# Exploring a minibinder, swap by swap

The target is an SCP2 sterol-binding domain-containing protein from Alphaproteobacteria.

Target sequence: MPVDQLTDQVRQRVTYAGAFGGRIKLDLNGEGTILLDGASAPPQVSNDDADSDATVKMSMDTLRGLLDGTQDPTLAFMTGKIKVDGSMGYAMKLASLLEE

Starting binder: SYPAQIKKIIDDLKAESIATPPEKVDEFAEKLAAKKAEARALYSKISPEGQKVFPKKDVEDAFLVLEYAVKRKERERARLRREANQ

The two are predicted to dock like this:
Amino acid sequence: MPVDQLTDQVRQRVTYAGAFGGRIKLDLNGEGTILLDGASAPPQVSNDDADSDATVKMSMDTLRGLLDGTQDPTLAFMTGKIKVDGSMGYAMKLASLLEE
Amino acid sequence: SYPAQIKKIIDDLKAESIATPPEKVDEFAEKLAAKKAEARALYSKISPEGQKVFPKKDVEDAFLVLEYAVKRKERERARLRREANQ
């Protein structure tokens, strides 16, 4: 399942991350949801569609590019490949987590 | 109009950010801070009605993205300097 594979990759990226005190929801343009719950370290990752401090919308191709380093996250934000509802600060946190 | 001036400031900064090599990030960061203050001052002059259709959050979020771009350029500059010393 493409969403399951992407969810596993996101979970791997946050394995050593600290708590960030909020929830970030990644919406794959209606094809699935990946929730990062930063209440604990490591942040817990699921496919729950819960309320979040930021909902970050992008295509699955954009997410793949962020994970494999072929998509510059700054350019993705500036060109609208990433759309944010809620806290941009948490959206930037998401982008930083996916780079590592 | 004030919203148009703010949009121009932000659009010019986006173009400059894309064109700024990591070695020149400090000069860009100084300009970004000055332009952010200018945009905030312009925003305070917008009527309450204008602010409803041009929310402050949109202005602030644009600067957060630009500040993120600065942080990424600073990291790239550090990486290039380490490689140059090997």
């Amino acid at each position: 399942m493409p969403v399951d594979q992407l969810t596993d990759q996101v979970r791997q990226r946050v394995t050593y991350a600290g708590a960030f005190g909020g929830r970030i929801k990644l919406d794959l343009n209606g094809e699935g949801t990946i929730l990062l719950d930063g209440a604990s370290a490591p942040p817990q990752v699921s496919n729950d569609d819960a309320d979040s401090d930021a909902t970050v919308k992008m295509s699955m191709d954009t997410l793949r590019g962020l994970l494999d380093g072929t998509q510059d996250p700054t350019l993705a934000f500036m060109t609208g490949k990433i759309k944010v509802d809620g806290s941009m600060g948490y959206a930037m946190k998401l982008a930083s987590l996916l780079e590592e | 109009s004030y919203p148009a001036q703010i949009k121009k400031i932000i659009d010019d900064l986006k173009a400059e950010s894309i064109a700024t090599p990591p070695e020149k990030v400090d000069e860009f960061a100084e300009k970004l801070a000055a332009k952010k203050a200018e945009a905030r001052a312009l925003y305070s002059k917008i009527s309450p009605e204008g602010q409803k259709v041009f929310p402050k959050k949109d202005v602030e979020d644009a600067f957060l993205v630009l500040e993120y771009a600065v942080k990424r350029k600073e990291r790239e500059r550090a990486r290039l300097r380490r490689e140059a010393n090997q």

All structures and binding effects here are computed, not measured, and may be mistaken.

## Step 1: V65R

Val65, on the binder's fourth helix, nestles against target Phe77, Met78 and Met88. Does V65R compromise predicted binding relative to the starting design, our first baseline?

Prediction: Yes, severely. No credible complex emerges, probably because a long, charged side chain suits this greasy patch poorly. The baseline changes only when a variant beats it, so Val65 stays.

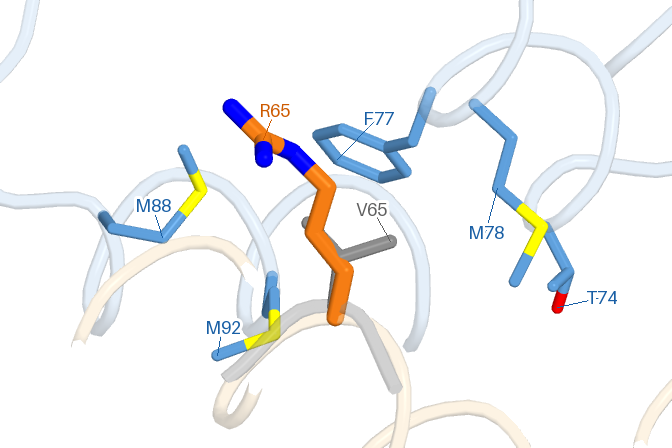
V65R near target Phe77, Met78 and Met88, with the old side chain gray, the new one orange and target residues blue. In every panel, a dashed line is a polar contact in that particular model; the text counts only contacts that most of the models share.

## Step 2: K14I and L64F

Binder Lys14, on the first helix, touches target Met78, while binder Leu64 touches target Met88. Would these swaps change predicted binding?

Prediction: Yes, it becomes much weaker. Ile14 still meets Met78, and Phe64 adds target Gly89 and Met92. However, binder Tyr68 loses target Pro73, Ala95 and a hydrogen bond to Glu99. The new ring may displace Tyr68, though neither swap is tested alone.

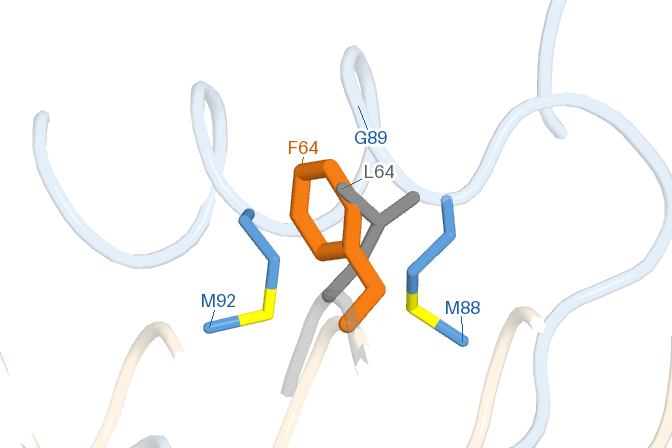
L64F beside target Met88, Gly89 and Met92.

## Step 3: L66F and A69L

Binder Leu66 grazes target Met78, and binder Ala69 rests on target Thr74. Gain, loss or no change from enlarging both?

Prediction: Loss. Phe66 now lies against Met78, and Leu69 keeps Thr74. The extra bulk may fit awkwardly, but the contacts reveal no clear cause.

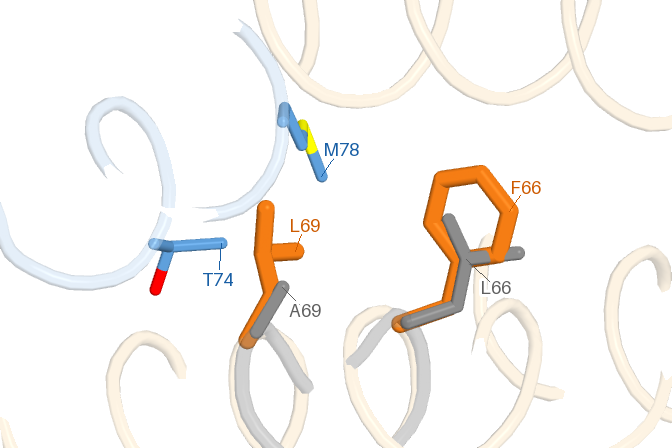
A69L and L66F with target Thr74 and Met78.

## Step 4: L64M and V65A

Binder Leu64 and Val65 share target Met88, with Val65 also reaching Phe77 and Met78. True or false: this variant would outperform the baseline in modelled binding.

Prediction: False, it falls far short, with no reliable bound arrangement. Alanine may leave the hydrophobic patch underfilled, although the flexible methionine could also contribute.

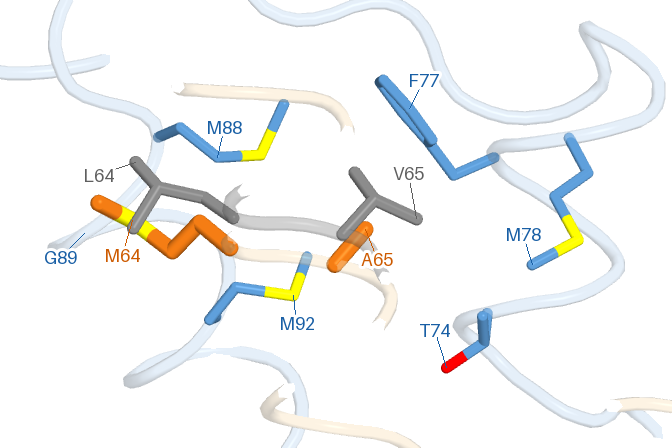
V65A and L64M facing target Phe77, Met78, Met88 and Met92.

## Step 5: K14E and E74R

Both swaps reverse a charge. Binder Lys14 touches target Met78, while binder Glu74 has no consistent target partner. Does the pair compromise predicted binding?

Prediction: No, it improves binding and becomes the baseline. Glu14 still touches Met78, and Arg74 makes no lasting target contact. Altered electrostatics might help, but the contacts don't explain the gain.

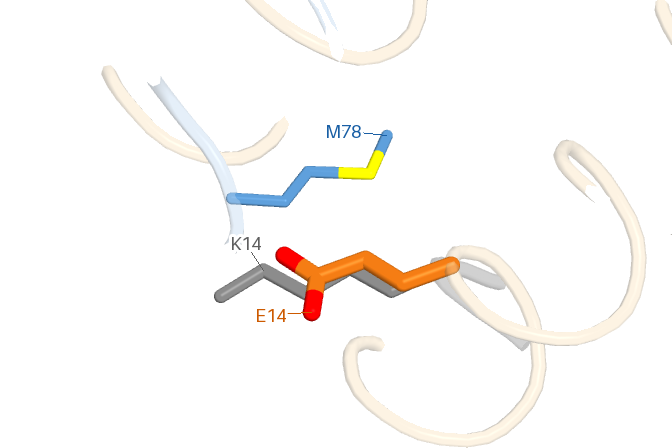
K14E next to target Met78.

## Step 6: V65I

Isoleucine adds one carbon where binder Val65 meets target Phe77, Met78 and Met88. Would the variant be expected to bind any differently from the baseline?

Prediction: No, essentially no differently. Ile65 touches the same residues, suggesting that either branched hydrophobic side chain fits. The baseline keeps valine.

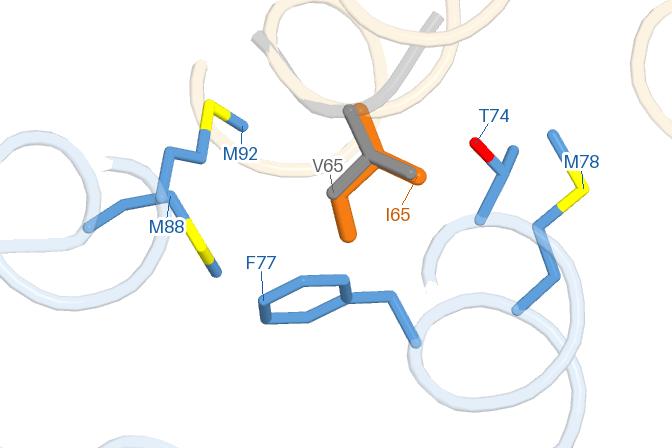
V65I among target Phe77, Met78 and Met88.

## Step 7: Y68W

In the baseline, binder Tyr68 lies against target Pro73 and Met92 and hydrogen-bonds to Glu99. Gain, loss or no change from tryptophan?

Prediction: Gain, and the swap is carried forward. Trp68 touches target Pro73, Thr74, Phe77, Met92 and Ala95. The hydrogen bond goes, as do binder Arg75's salt bridge to Glu99 and binder Leu64's contact with Met92. Broader nonpolar coverage by the larger ring seems to outweigh these losses.

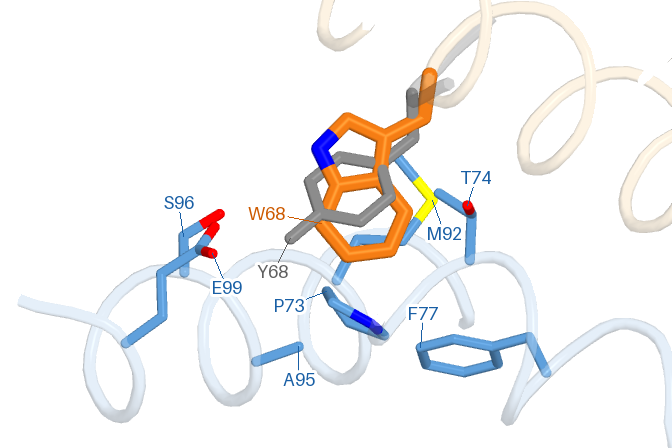
Y68W with target Pro73, Phe77, Met92, Ala95 and Glu99.

## Step 8: D61N

Binder Asp61 sits against target Met88, and asparagine offers a similar shape without the charge. True or false: D61N would beat the baseline in predicted binding.

Prediction: False, it underperforms. Asn61 still touches Met88, so the charge may matter in a way the direct contacts don't show.

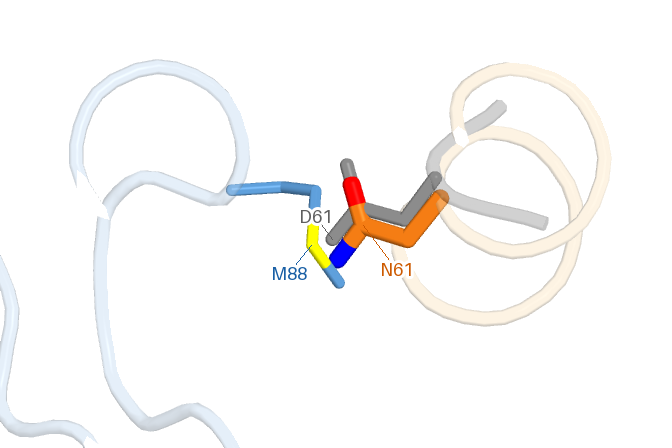
D61N beside target Met88.

## Step 9: E14Y, S17E and V65I

Binder Glu14 touches target Met78, which binder Ser17 only brushes. Binder Val65 meets target Phe77, Met78 and Met88. Do these swaps compromise modelled binding?

Prediction: No, they improve it, and all three join the baseline. Binder Tyr14, Glu17 and Ile18 now all contact Met78, while Leu66 lets go. Ile65 keeps valine's partners, and binder Arg72 gains a hydrogen bond to target Thr74. Since V65I alone ties, the first helix may be responsible by enclosing Met78 better, though no single swap can be credited.

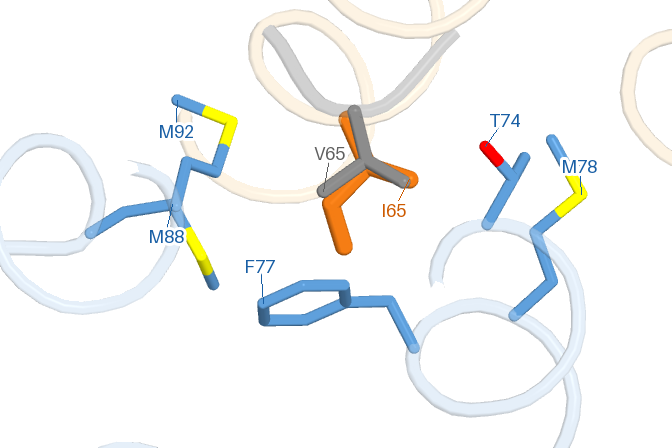
V65I against target Phe77, Met78 and Met88.

## Step 10: I18L, L64K and I65G

Binder Ile18 touches target Leu75 and Met78. Binder Leu64 and Ile65 share target Met88, and Ile65 also covers Phe77 and Met78. Would these swaps alter predicted binding?

Prediction: Yes, it weakens greatly, and the binder finds no convincing placement. Glycine removes a central side chain and tends to destabilize helices, while lysine brings charge beside Met88. Either could hurt, and I18L's share is unknown.

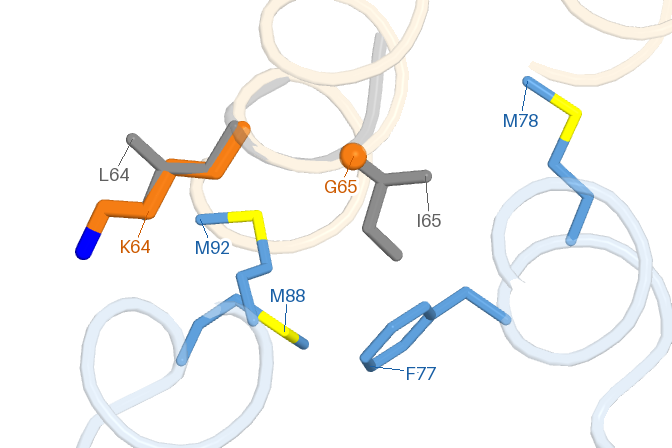
I65G and L64K, overlaid on the earlier design's pose, near target Phe77, Met78 and Met88.

## Step 11: E17A and A41K

Binder Glu17 leans on target Met78, whereas Ala41, on the binder's second helix, has no regular target contact. Gain, loss or no change?

Prediction: Loss. Ala17 still touches Met78 and Lys41 finds no steady partner, but binder Arg72 loses its hydrogen bond to target Thr74. Glu17 may help support that bond, though an effect of A41K cannot be excluded.

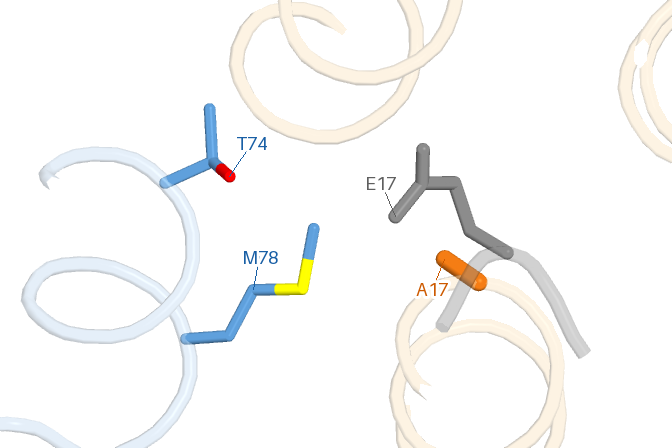
E17A with target Thr74 and Met78.

## Step 12: A69L and R72A

Binder Ala69 skims target Thr74 and Met78. Binder Arg72 forms salt bridges with target Asp72 and Glu99, touches Pro73 and hydrogen-bonds to Thr74. True or false: this variant is expected to bind better than the baseline.

Prediction: False, it does far worse, yielding no trustworthy complex. Losing arginine's polar network is a likely cause, but A69L also features in step 3's loss.

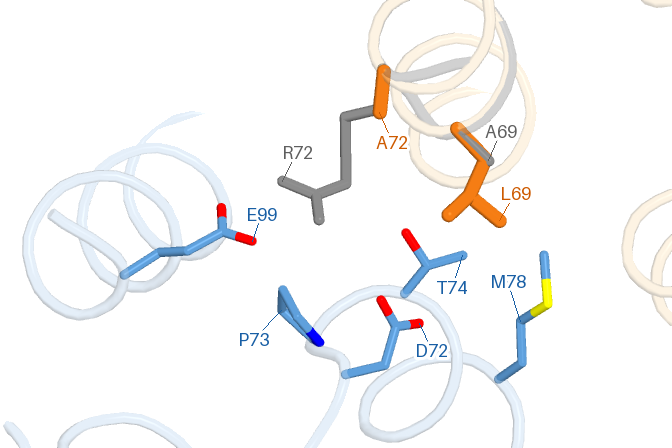
R72A and A69L, overlaid on the earlier design's pose, near target Asp72, Thr74 and Glu99.

## Step 13: D61W

Binder Asp61 touches the hydrophobic target Met88. Does a large aromatic replacement compromise predicted binding?

Prediction: Yes, heavily. The binder cannot be placed with confidence. Tryptophan may be too bulky, and since asparagine also loses ground, the missing negative charge may matter in both cases.

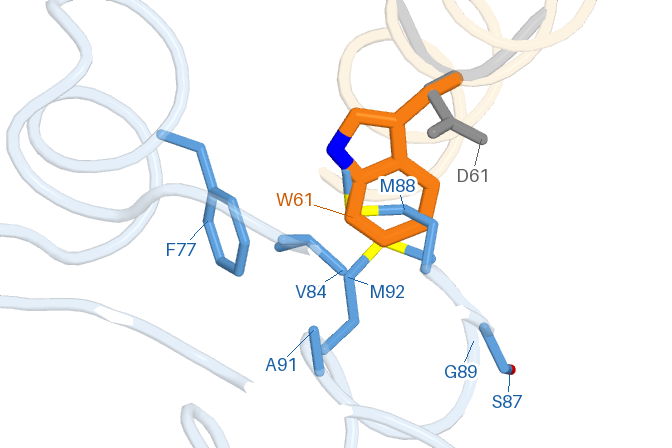
D61W, overlaid on the earlier design's pose, near target Phe77, Val84 and Met88.

## Step 14: Y14V and W68E

Binder Tyr14 rests on target Met78, and binder Trp68 spans target Pro73, Phe77, Met92 and Ala95. Would swapping both make a difference to computed binding?

Prediction: Yes, it is far weaker, with no dependable bound structure. Putting a charge where the broad ring covers nonpolar surface is probably costly, though Y14V may add to the damage.

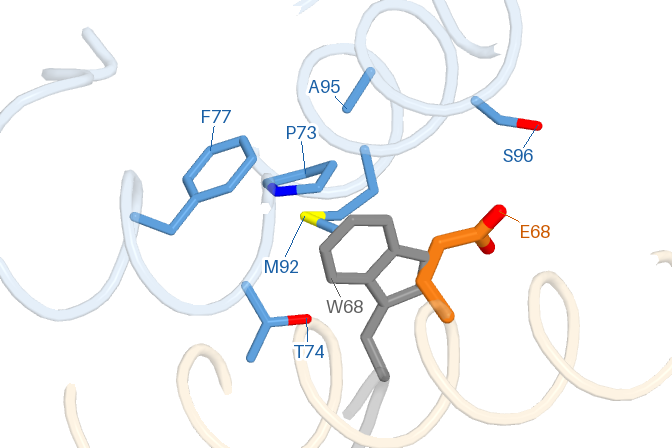
W68E facing target Pro73, Phe77, Met92 and Ala95.

## Step 15: Y14Q, K57R and R72Q

Binder Tyr14 touches target Met78, and binder Lys57 hydrogen-bonds to the backbone of target Gly86. Binder Arg72 engages target Asp72, Pro73, Thr74 and Glu99. Gain, loss or no change?

Prediction: A large loss, leaving the binder's placement uncertain. Glutamine cannot form Arg72's salt bridges, an explanation consistent with step 12, but the three effects cannot be separated.

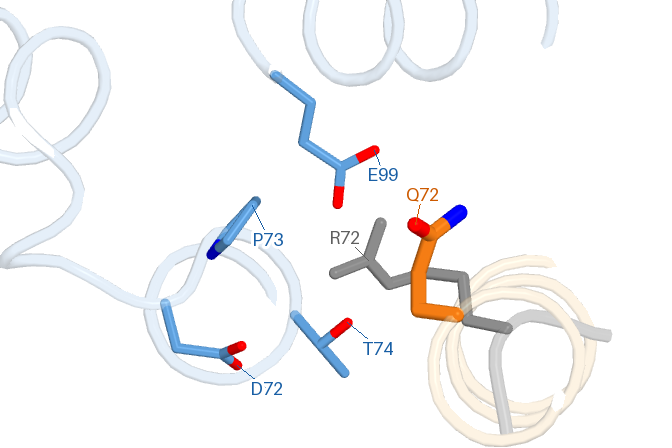
R72Q with target Asp72, Pro73, Thr74 and Glu99.

## Step 16: L64I

Binder Leu64 contacts target Met88, and isoleucine moves its branch nearer the backbone. True or false: L64I would outperform the baseline in modelled binding.

Prediction: False, it underperforms. Ile64 keeps Met88, and binder Trp68 even gains a hydrogen bond to target Ser96. The contacts leave the loss unexplained, though leucine's shape may suit the helix better.

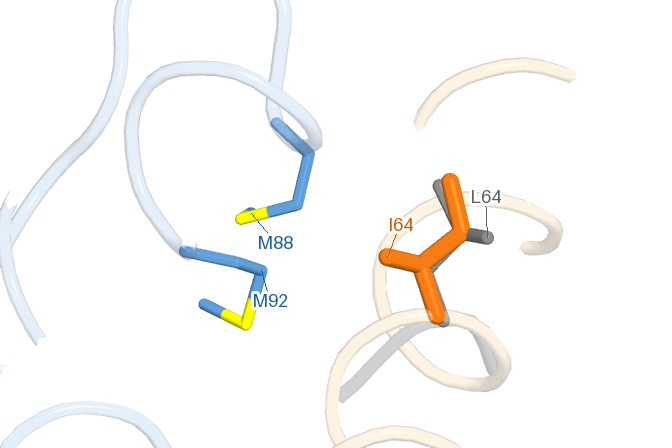
L64I beside target Met88 and Met92.

## Step 17: I65V and W68M

Binder Ile65 touches target Phe77, Met78 and Met88, while binder Trp68 covers target Pro73, Phe77, Met92 and Ala95. Does this pair compromise predicted binding?

Prediction: Yes, greatly. Val65 keeps the same partners. Met68 touches target Thr74, Phe77 and Met92 but misses Pro73 and Ala95, and binder Glu17 loses Met78. Because valine and isoleucine tie in step 6, losing the ring is the likelier cause.

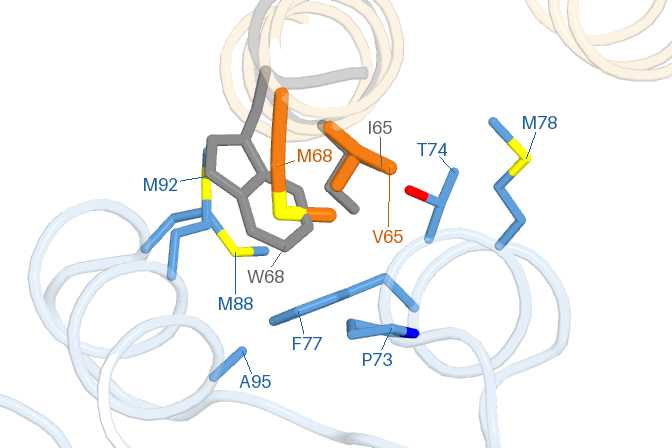
W68M and I65V with target Pro73, Phe77, Met78, Met92 and Ala95.

## The final design and what the target wants

The best design comes from step 9 and is predicted to bind far better than the start. It carries K14Y, S17E, V65I, Y68W and E74R.

Final binder: SYPAQIKKIIDDLYAEEIATPPEKVDEFAEKLAAKKAEARALYSKISPEGQKVFPKKDVEDAFLILEWAVKRKRRERARLRREANQ

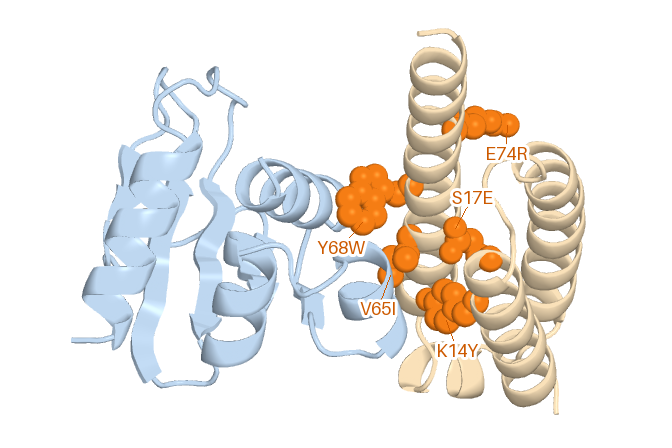
The final complex, with the target pale blue, the binder pale orange and side chains that differ from the start as orange spheres.

The predictions favor a hydrophobic center on the binder's fourth helix. That means valine or isoleucine at 65 against target Phe77, Met78 and Met88, leucine at 64 against Met88, and tryptophan at 68 across Pro73, Phe77, Met92 and Ala95.

Around this center, they favor keeping binder Asp61, along with Arg72 to bridge target Asp72 and Glu99. Binder Tyr14, Glu17 and Ile18 gather around target Met78, and binder Lys57 reaches the backbone of target Gly86. Except for Asp61, these outer positions are tested only in combined swaps.

The predictions argue against charge or very small side chains in the center, and against trading away the ring at 68 or the charges at 61 and 72. They also discourage adding bulk for its own sake, since variants with larger residues at 61, 64, 66 and 69 all fare worse, even when new contacts appear.